The target is large ribosomal subunit protein uL5 from Solidesulfovibrio magneticus.

Target sequence: MTRLEQIYAEKVAPELKKEFGYTSSMQIPRLSFVSLNMGLGEASNNNKLIEEAVVELTAIAGQKAVITRARKSIAAFKLREGMPVGCRVTLRRDRMWDYLDKLMNFALPRVRDFRGVPDRGFDGRGNFTLGIREHSIFPEINVDRVEHVKGMNVTIVTTATADKEGKMLLDLLGMPFKK

Starting binder sequence: DDPGNRLITREEFIVLLKELVEQLSPVTRPHVESTIREARANPEKKYYSESEFLSLVIAAQQDDDDQ

Here is the predicted structure of the unmutated complex.
Amino acid sequence: MTRLEQIYAEKVAPELKKEFGYTSSMQIPRLSFVSLNMGLGEASNNNKLIEEAVVELTAIAGQKAVITRARKSIAAFKLREGMPVGCRVTLRRDRMWDYLDKLMNFALPRVRDFRGVPDRGFDGRGNFTLGIREHSIFPEINVDRVEHVKGMNVTIVTTATADKEGKMLLDLLGMPFKK
Amino acid sequence: DDPGNRLITREEFIVLLKELVEQLSPVTRPHVESTIREARANPEKKYYSESEFLSLVIAAQQDDDDQ
């Protein structure tokens, strides 16, 4: 059992049950998975950029990332069906827990002028999305060798049904929300 | 010059999000519509990156697939 999963089981889940008065253990919010992606504006015209992004996201995630392609055209963006738009990876179980531990305790503290994670990234159903402007905050990325600084999105999907429950879940796990 | 960091105006971003919404299922649309509302409510953010838009495309397509 990973460090963060143990903290969830021993401390976070009991505290959530106490705070929200759950009567069944199935009601207690859990993490489902974490989805990471990188959107790449010039991916269709630059295979080197795509290959670099896949290698970097794979290193960050600890699991092989896949190239993503547009499902349908978006005329205003000059995007055609089938054109590469970036890469993504979905993390579950131990890889998810290890990634979240790294994100909260190693990567986020390295953000320039970090003042906490804004809590406006909840979707109304307890899922949370965080935008990262510079992927170089992750230790797997050698800042001296990065040719292109890339942004990425982290989506944390939970079994929570409300944003308050999702926020308390993440807060107790150590997500450094703004005060 | 960082590829994928090219800037688009807030107005262009909203136009792009509206076109994206038309491709999505009724369950997925509200997430992107919420982003449209946030962009309209924050005129101080005048620019978005192309990578920000494409990250939303990737996420929205995945949400539709998961239904």
């Amino acid at each position: 059992m990973t460090r963060l999963e143990q903290i969830y089981a021993e401390k976070v889940a009991p505290e959530l049950k106490k705070e929200f008065g759950y009567t069944s253990s199935m009601q207690i919010p859990r993490l489902s998975f974490v989805s990471l992606n990188m959107g790449l504006g010039e991916a269709s015209n630059n295979n080197k950029l795509i290959e670099e992004a896949v290698v970097e996201l794979t290193a960050i995630a600890g699991q092989k990332a896949v190239i993503t392609r547009a499902r349908k055209s978006i005329a205003a963006f000059k995007l055609r069906e089938g054109m590469p738009v970036g890469c993504r990876v979905t993390l579950r179980r131990d890889r998810m827990w290890d990634y979240l531990d790294k994100l909260m305790n190693f990567a986020l503290p390295r953000v320039r002028d970090f003042r906490g994670v804004p809590d406006r990234g909840f979707d109304g159903r307890g899922n949370f999305t965080l935008g990262i402007r510079e992927h170089s905050i992750f230790p797997e990325i050698n800042v001296d060798r990065v040719e292109h600084v890339k942004g990425m999105n982290v989506t944390i999907v939970t079994t929570a049904t409300a944003d308050k429950e999702g926020k308390m879940l993440l807060d107790l796990l150590g997500m450094p929300f703004k005060k | 010059d960082d590829p994928g960091n090219r800037l688009i105006t807030r107005e262009e971003f909203i136009v792009l999000l509206k076109e994206l919404v038309e491709q999505l299922s009724p369950v997925t649309r509200p997430h992107v519509e919420s982003t449209i509302r946030e962009a309209r409510a924050n005129p101080e953010k005048k620019y978005y990156s192309e990578s920000e838009f494409l990250s939303l495309v990737i996420a929205a397509q995945q949400d539709d697939d998961d239904q």

All structures and binding effects described here are computed predictions, and none has been measured in an experiment.

## Trial 1: T35R/E50Y/A59M

Carrying T35R/E50Y/A59M, the binder is predicted to bind worse than the starting design, which remains the running best. On helix 3, Y50 keeps the glutamate's contact with target F77 and adds target G41. The binder's R35, on helix 2, and M59, on helix 3, only graze the surface, while its P3 leaves target E42 and H148. The larger side chains seem to gain little, but the loss cannot be assigned to any one of them.

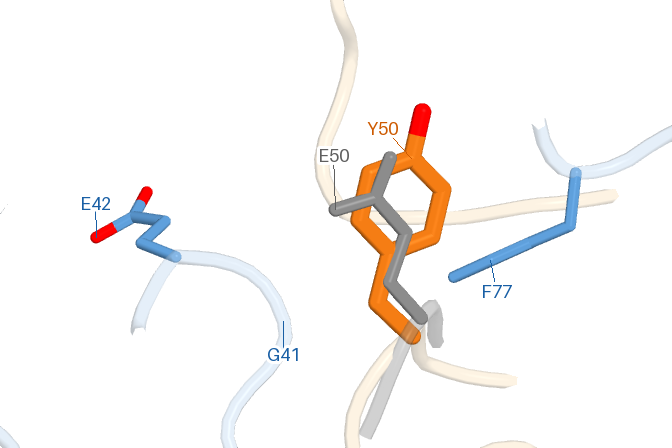
E50Y beside target G41, E42 and F77, with the old side chain in gray, the new one in orange and target residues in blue. In every panel, a dashed line is a polar contact in that particular model; the text follows the consensus of the predictions, so the two can differ.

## Trial 2: E38Q/N42R/L54N

What E38Q/N42R/L54N produces is far weaker predicted binding. The variant cannot be placed reliably on the target, so only the old contacts offer clues. Binder E38 and N42 have little or no contact, whereas L54 on helix 3 nestles among target G39, L40, G41, F77 and V85. A polar amide in that largely nonpolar site is the likeliest cause, though it is not tested alone.

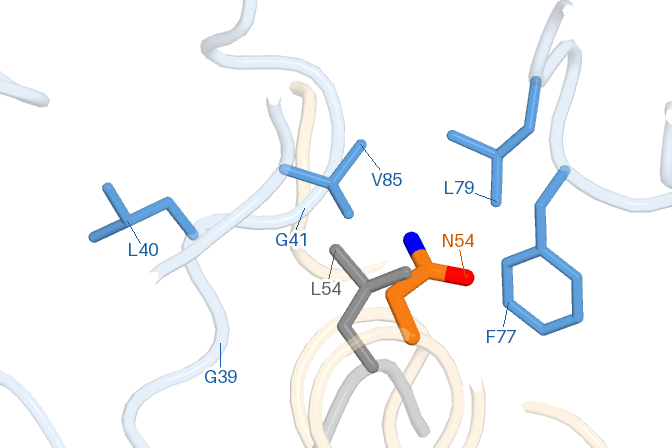
L54N with target G39, L40, G41, F77, L79 and V85.

## Trial 3: T35R/A59M/D64E

Predicted affinity for the T35R/A59M/D64E variant goes up slightly, and it becomes the running best. Where threonine has no lasting contact, R35 reaches target G121 and hydrogen-bonds to its backbone. M59 extends farther than alanine to rest on target T129, and position 64 stays out of contact. Trial 1 shares T35R and A59M without these contacts, so their value appears to depend on the accompanying replacement.

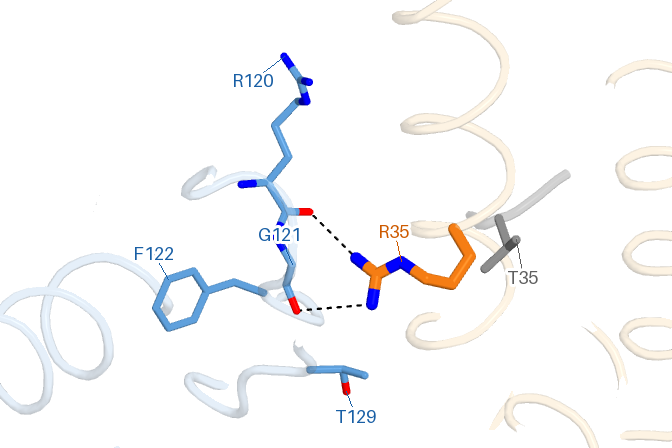
T35R near target R120, G121, F122 and T129.

## Trial 4: D1S

With D1S, the binder is expected to bind like the running best, and the replacement is not kept. Neither aspartate nor serine holds on to the target from this N-terminal position. Some contacts shift elsewhere, including loss of the salt bridge from binder R6 to target E42, which suggests that this bridge contributes little.

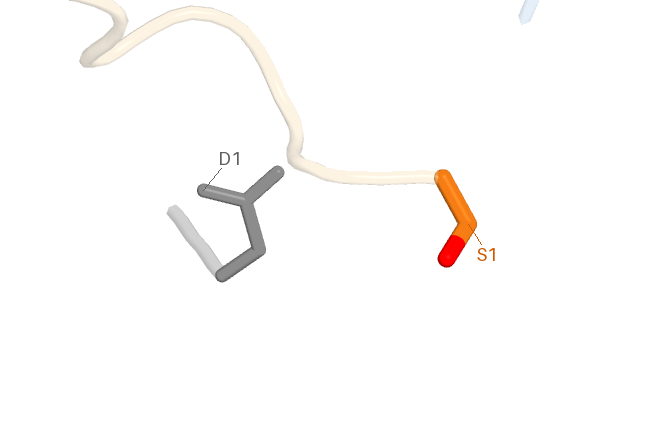
D1S, with the old binder laid onto the new pose and no target residue near enough to draw.

## Trial 5: L16G/E50Y

L16G/E50Y leaves modelled binding about unaltered, and neither is carried forward. Glycine gives up most of the contact that L16, on helix 1, makes with target A76 and F77, while Y50 again adds target G41 to its contact with F77. A loss and a gain may cancel, or both may be small. Either way, tyrosine at 50 does not always bring the decline seen in trial 1.

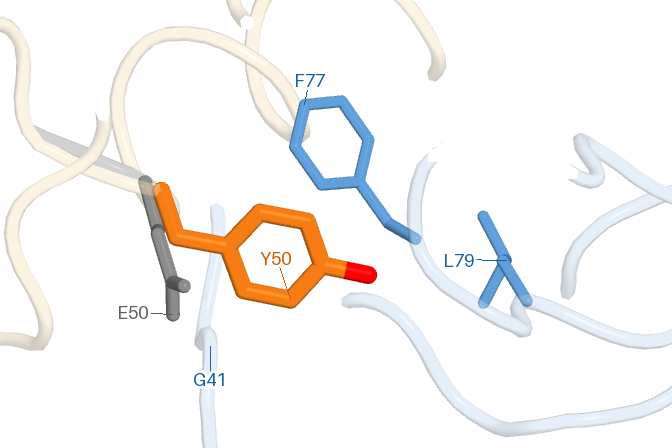
E50Y alongside target G41, F77 and L79.

## Trial 6: S51Q

Computed affinity for the S51Q variant rises slightly, making it the running best. Serine at this helix 3 position touches target G39. The longer glutamine keeps that contact and also spans to target G151. Glycines leave their backbone exposed, and covering more of that surface plausibly explains the small gain from this single replacement.

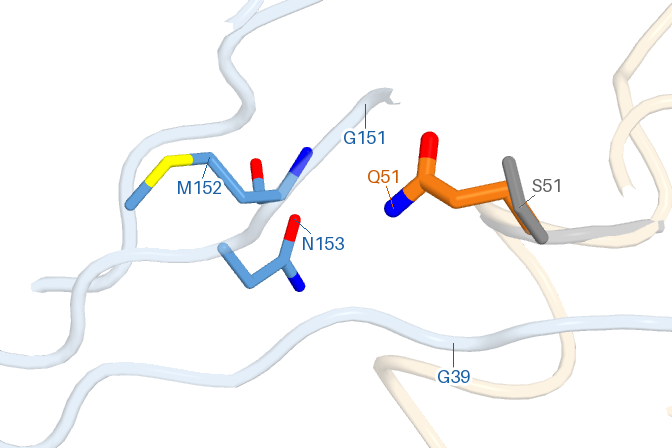
S51Q with target G39, G151, M152 and N153.

## Trial 7: Q51I/S55N

Carrying Q51I/S55N, the binder is modelled as binding far worse than the running best. I51 loses the contact with target G151. One helical turn along, the S55 hydroxyl hydrogen-bonds to target N37 and the G39 backbone, and the S55 backbone also bonds to N37. Asparagine keeps the bond to target G39 and gains one to N153, but lets go of N37. The site may be too tight for an amide, although the two replacements cannot be separated.

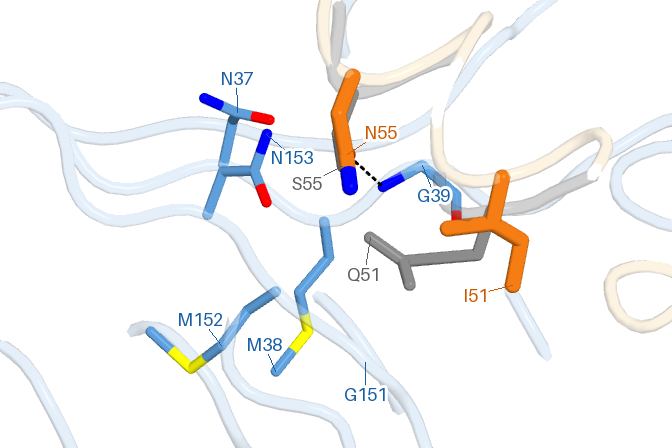
S55N and Q51I among target N37, G39, G151 and N153.

## Trial 8: L16I/E19M/M59N

What L16I/E19M/M59N yields in the prediction is much weaker binding. I16 keeps leucine's contacts with target A76 and F77, and N59 trades contact with target T129 for hydrogen bonds to N37 and T155. The conspicuous loss is on helix 1, where E19 bonds to the backbone of target A75 and A76 and methionine finds no stable contact. A carboxylate suits the free backbone NH groups at the start of a helix, so its removal probably accounts for much of the drop.

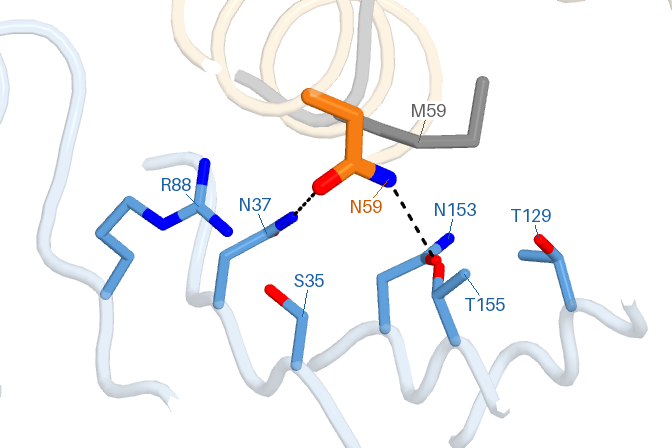
M59N near target N37, T129, N153 and T155.

## Trial 9: F13Y/D63L

Predicted affinity for the F13Y/D63L variant goes up, and both replacements join the running best. Position 13 on helix 1 has no sustained target contact before or after. Late in helix 3, D63 likewise has no partner, but leucine settles against target F33. This nonpolar contact is the most direct explanation, though an indirect effect of Y13 remains possible. Elsewhere, binder L20 meets target I74, and binder R35 adds a bond to the backbone of target R120.

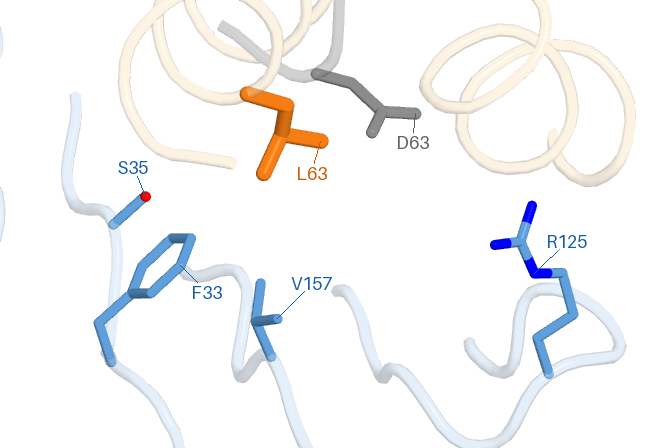
D63L with target F33, S35, R125 and V157.

## Trial 10: L54T/S55A

With L54T/S55A, the binder is predicted to bind worse than the running best. T54 still touches target G39, F77 and V85 and adds hydrogen bonds to the backbone of target L40 and G41. A55 retains its backbone bond to target N37 but loses those made by the hydroxyl. The new bonds apparently do not repay the loss of leucine's nonpolar bulk, serine's hydroxyl, or both.

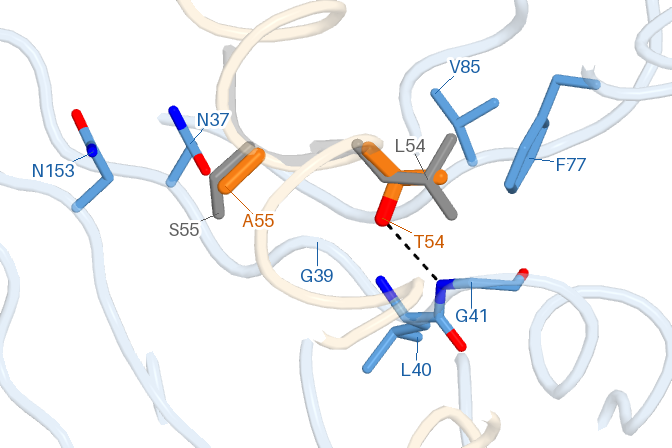
L54T and S55A beside target N37, G39, L40, G41, F77 and V85.

## Trial 11: H31Y/N42F/E50A

The computed result of H31Y/N42F/E50A is essentially unchanged binding, so the running best stands. On helix 2, Y31 gives up histidine's contact with target N127 and only brushes nearby residues. F42, in a binder loop, lies more closely against target R120 than asparagine does, and A50 still touches target F77. Position 50 seems not to need its charge, though opposing effects could be hidden here.

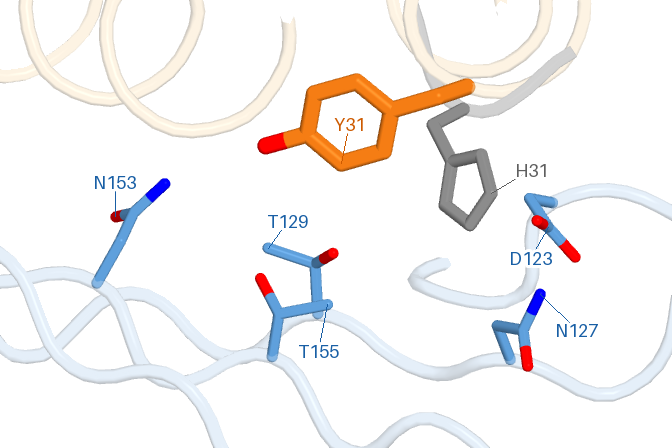
H31Y near target D123, N127, T129, N153 and T155.

## Trial 12: E38Q/S55A

Modelled affinity for the E38Q/S55A variant falls sharply. On helix 2, E38 rests against target R120, whereas glutamine bonds to the backbone of target R120 and F122. A55 again lacks the hydroxyl's bonds to target N37 and G39, and binder E19 loses its bond to target A76. The recurring decline points to S55, but the contacts do not clearly explain why this one exceeds that of trial 10.

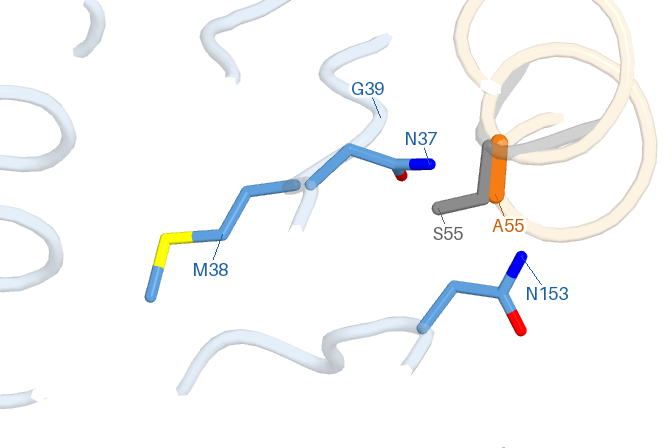
S55A with target N37, M38, G39 and N153.

## Trial 13: S34M/I58Q/D66Q

Carrying S34M/I58Q/D66Q, the binder is expected to bind far worse than the running best. I58, midway along helix 3, fits against target N37, T68, V85, G86 and R88. Glutamine occupies much the same site and bonds to target T68 and the backbone of M38 and C87, but burying its amide may cost more than those bonds return. M34 also loses serine's contact with target D123, and Q66 loses aspartate's hold on target T90, so the damage may be shared.

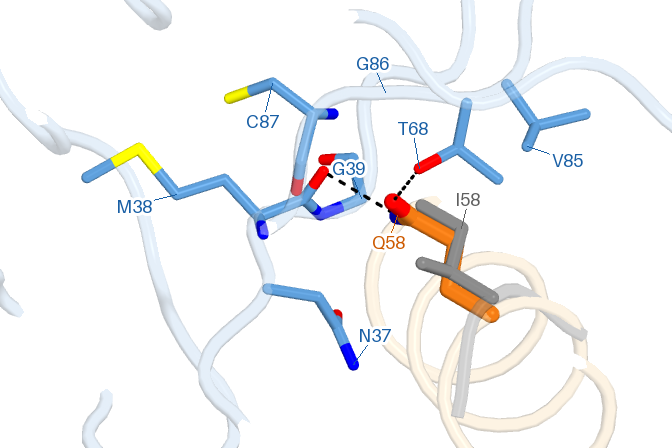
I58Q among target N37, M38, T68, V85, G86 and C87.

## Trial 14: P3D

What P3D produces is about the same predicted binding, and it is not retained. Proline in the binder's N-terminal loop only skims target E42. Aspartate touches target L49 and makes a backbone-to-backbone hydrogen bond with target G41, while binder E19 loses its bond to target A76. As in trial 4, the loop seems able to change partners with little net effect.

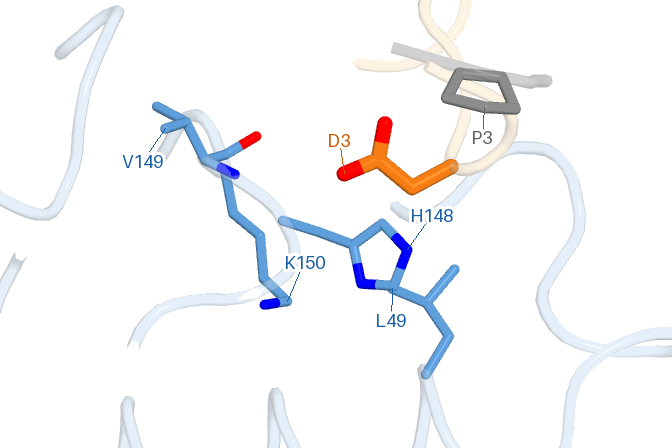
P3D, with the old binder laid onto the new pose, near target L49, H148, V149 and K150.

## Trial 15: Q23K/S34H/Q61D

Predicted affinity for the Q23K/S34H/Q61D variant goes down. K23 on helix 1 preserves glutamine's contacts with target K72 and S73, and H34 keeps target D123 while adding F122. On helix 3, Q61 hydrogen-bonds to the backbone of target R69 and R71, and the shorter aspartate exchanges these bonds for salt bridges to target R71 and K72. Exposed charge pairs may be worth less than the backbone bonds, though Q61D is not isolated and binder L63 also leaves target F33.

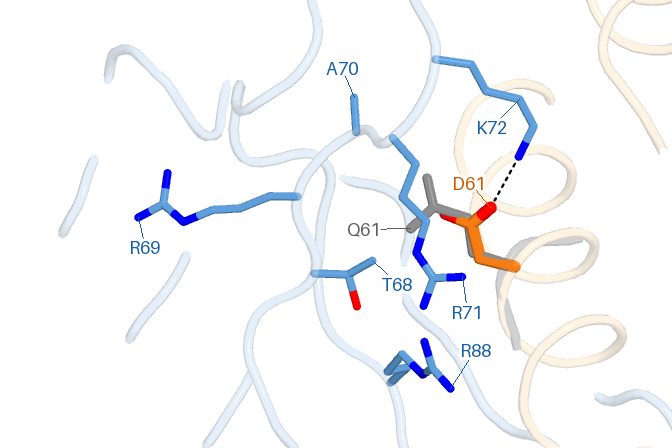
Q61D beside target R69, A70, R71 and K72.

## Trial 16: L16W/H31Q

With L16W/H31Q, the binder is computed to bind slightly worse than the running best. W16 covers target A76 and F77 as leucine does and adds a bond to the A76 backbone. Q31 bonds to target D123 in place of histidine's contact with N127, and binder M59 loses target T155. These exchanges give no clear reason for the small decline.

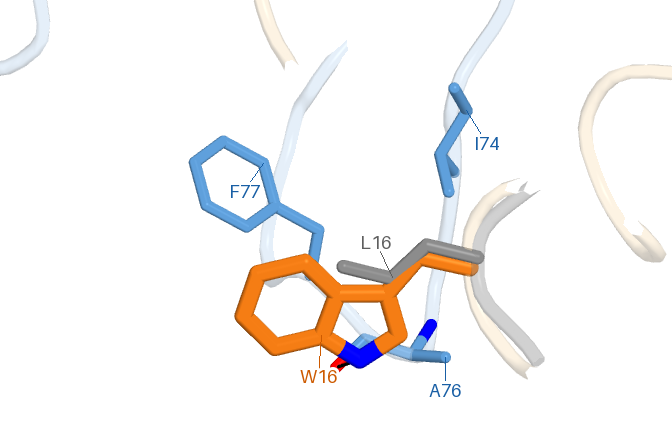
L16W with target I74, A76 and F77.

## Trial 17: L54Y

L54Y gives weaker modelled binding. Tyrosine keeps leucine's contacts with target G39, F77 and V85 and extends to G41 and L79. Meanwhile, binder L20, S34 and R35 lose their packing against target I74, D123 and G121, respectively. This lone replacement shows a predicted preference for leucine, perhaps because the larger, more polar side chain unsettles the fit of the other helices.

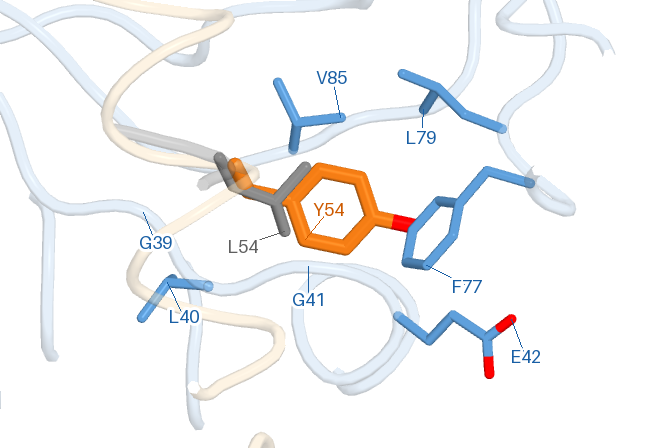
L54Y among target G39, G41, F77, L79 and V85.

## Trial 18: E19T/V57T/M59Y

Expected affinity for the E19T/V57T/M59Y variant drops. T19 loses glutamate's contact with target I74 and its bonds to the backbone of A75 and A76. On helix 3, T57 gives up only marginal contacts, and Y59 keeps target T155 while adding target S35. As in trial 8, removal of E19 is the leading suspect, with the caveat that both trials also replace M59.

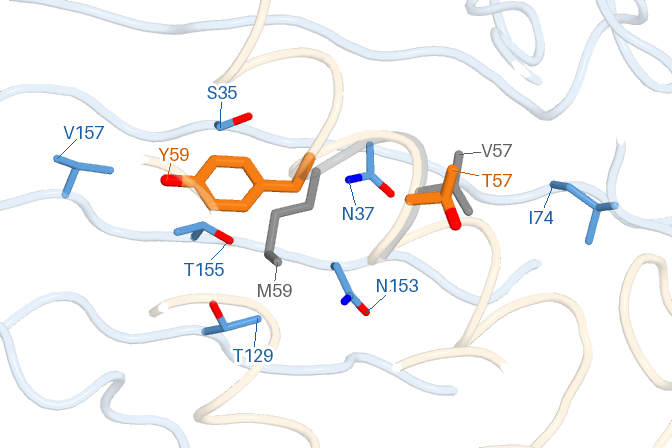
M59Y and V57T near target S35, N37, I74 and T155.

## The overall best

The best design is the one from trial 9. It carries F13Y/T35R/S51Q/A59M/D63L/D64E, has a confidently modelled interface and is predicted to bind far better than the start.

Final binder sequence: DDPGNRLITREEYIVLLKELVEQLSPVTRPHVESRIREARANPEKKYYSEQEFLSLVIMAQQLEDDQ

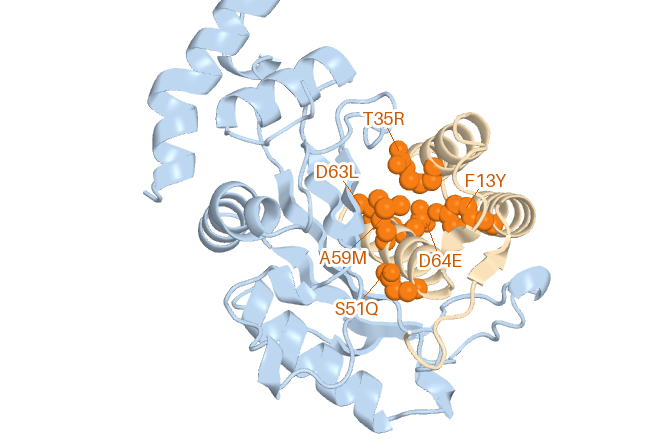
The whole final complex, with the target in pale blue, the binder in pale orange and side chains that differ from the start as orange spheres.

## What this target wants

The predictions favor an interface built around binder helix 3, with aliphatic side chains at its center: L54 against target G39, F77 and V85, and I58 against target N37, T68 and V85. Around them they favor polar groups that reach the target's backbone. These are the small hydroxyl of S55 at target G39 and the neighboring N37 side chain, the amide of Q61 at target R69 and R71, and, from helix 1, the carboxylate of E19 at target A75 and A76. Of these positions only 54 is varied alone, so the other preferences are inferred from combined replacements.

At the edges, the favored designs reach farther, with Q51 covering target G151, R35 bonding to the backbone of target R120 and G121, and nonpolar L63 meeting target F33. Only the slight gain from Q51 is isolated. Binder positions 1 and 3 tolerate the replacements tried, and position 50 appears fairly permissive.

The predictions argue against polar side chains at 54 or 58, tyrosine at 54, alanine or asparagine at 55, aspartate at 61, and giving up the glutamate at 19. Several such variants gain hydrogen bonds or salt bridges and still lose predicted affinity, so new contacts are best sought at the edges with these central residues left in place.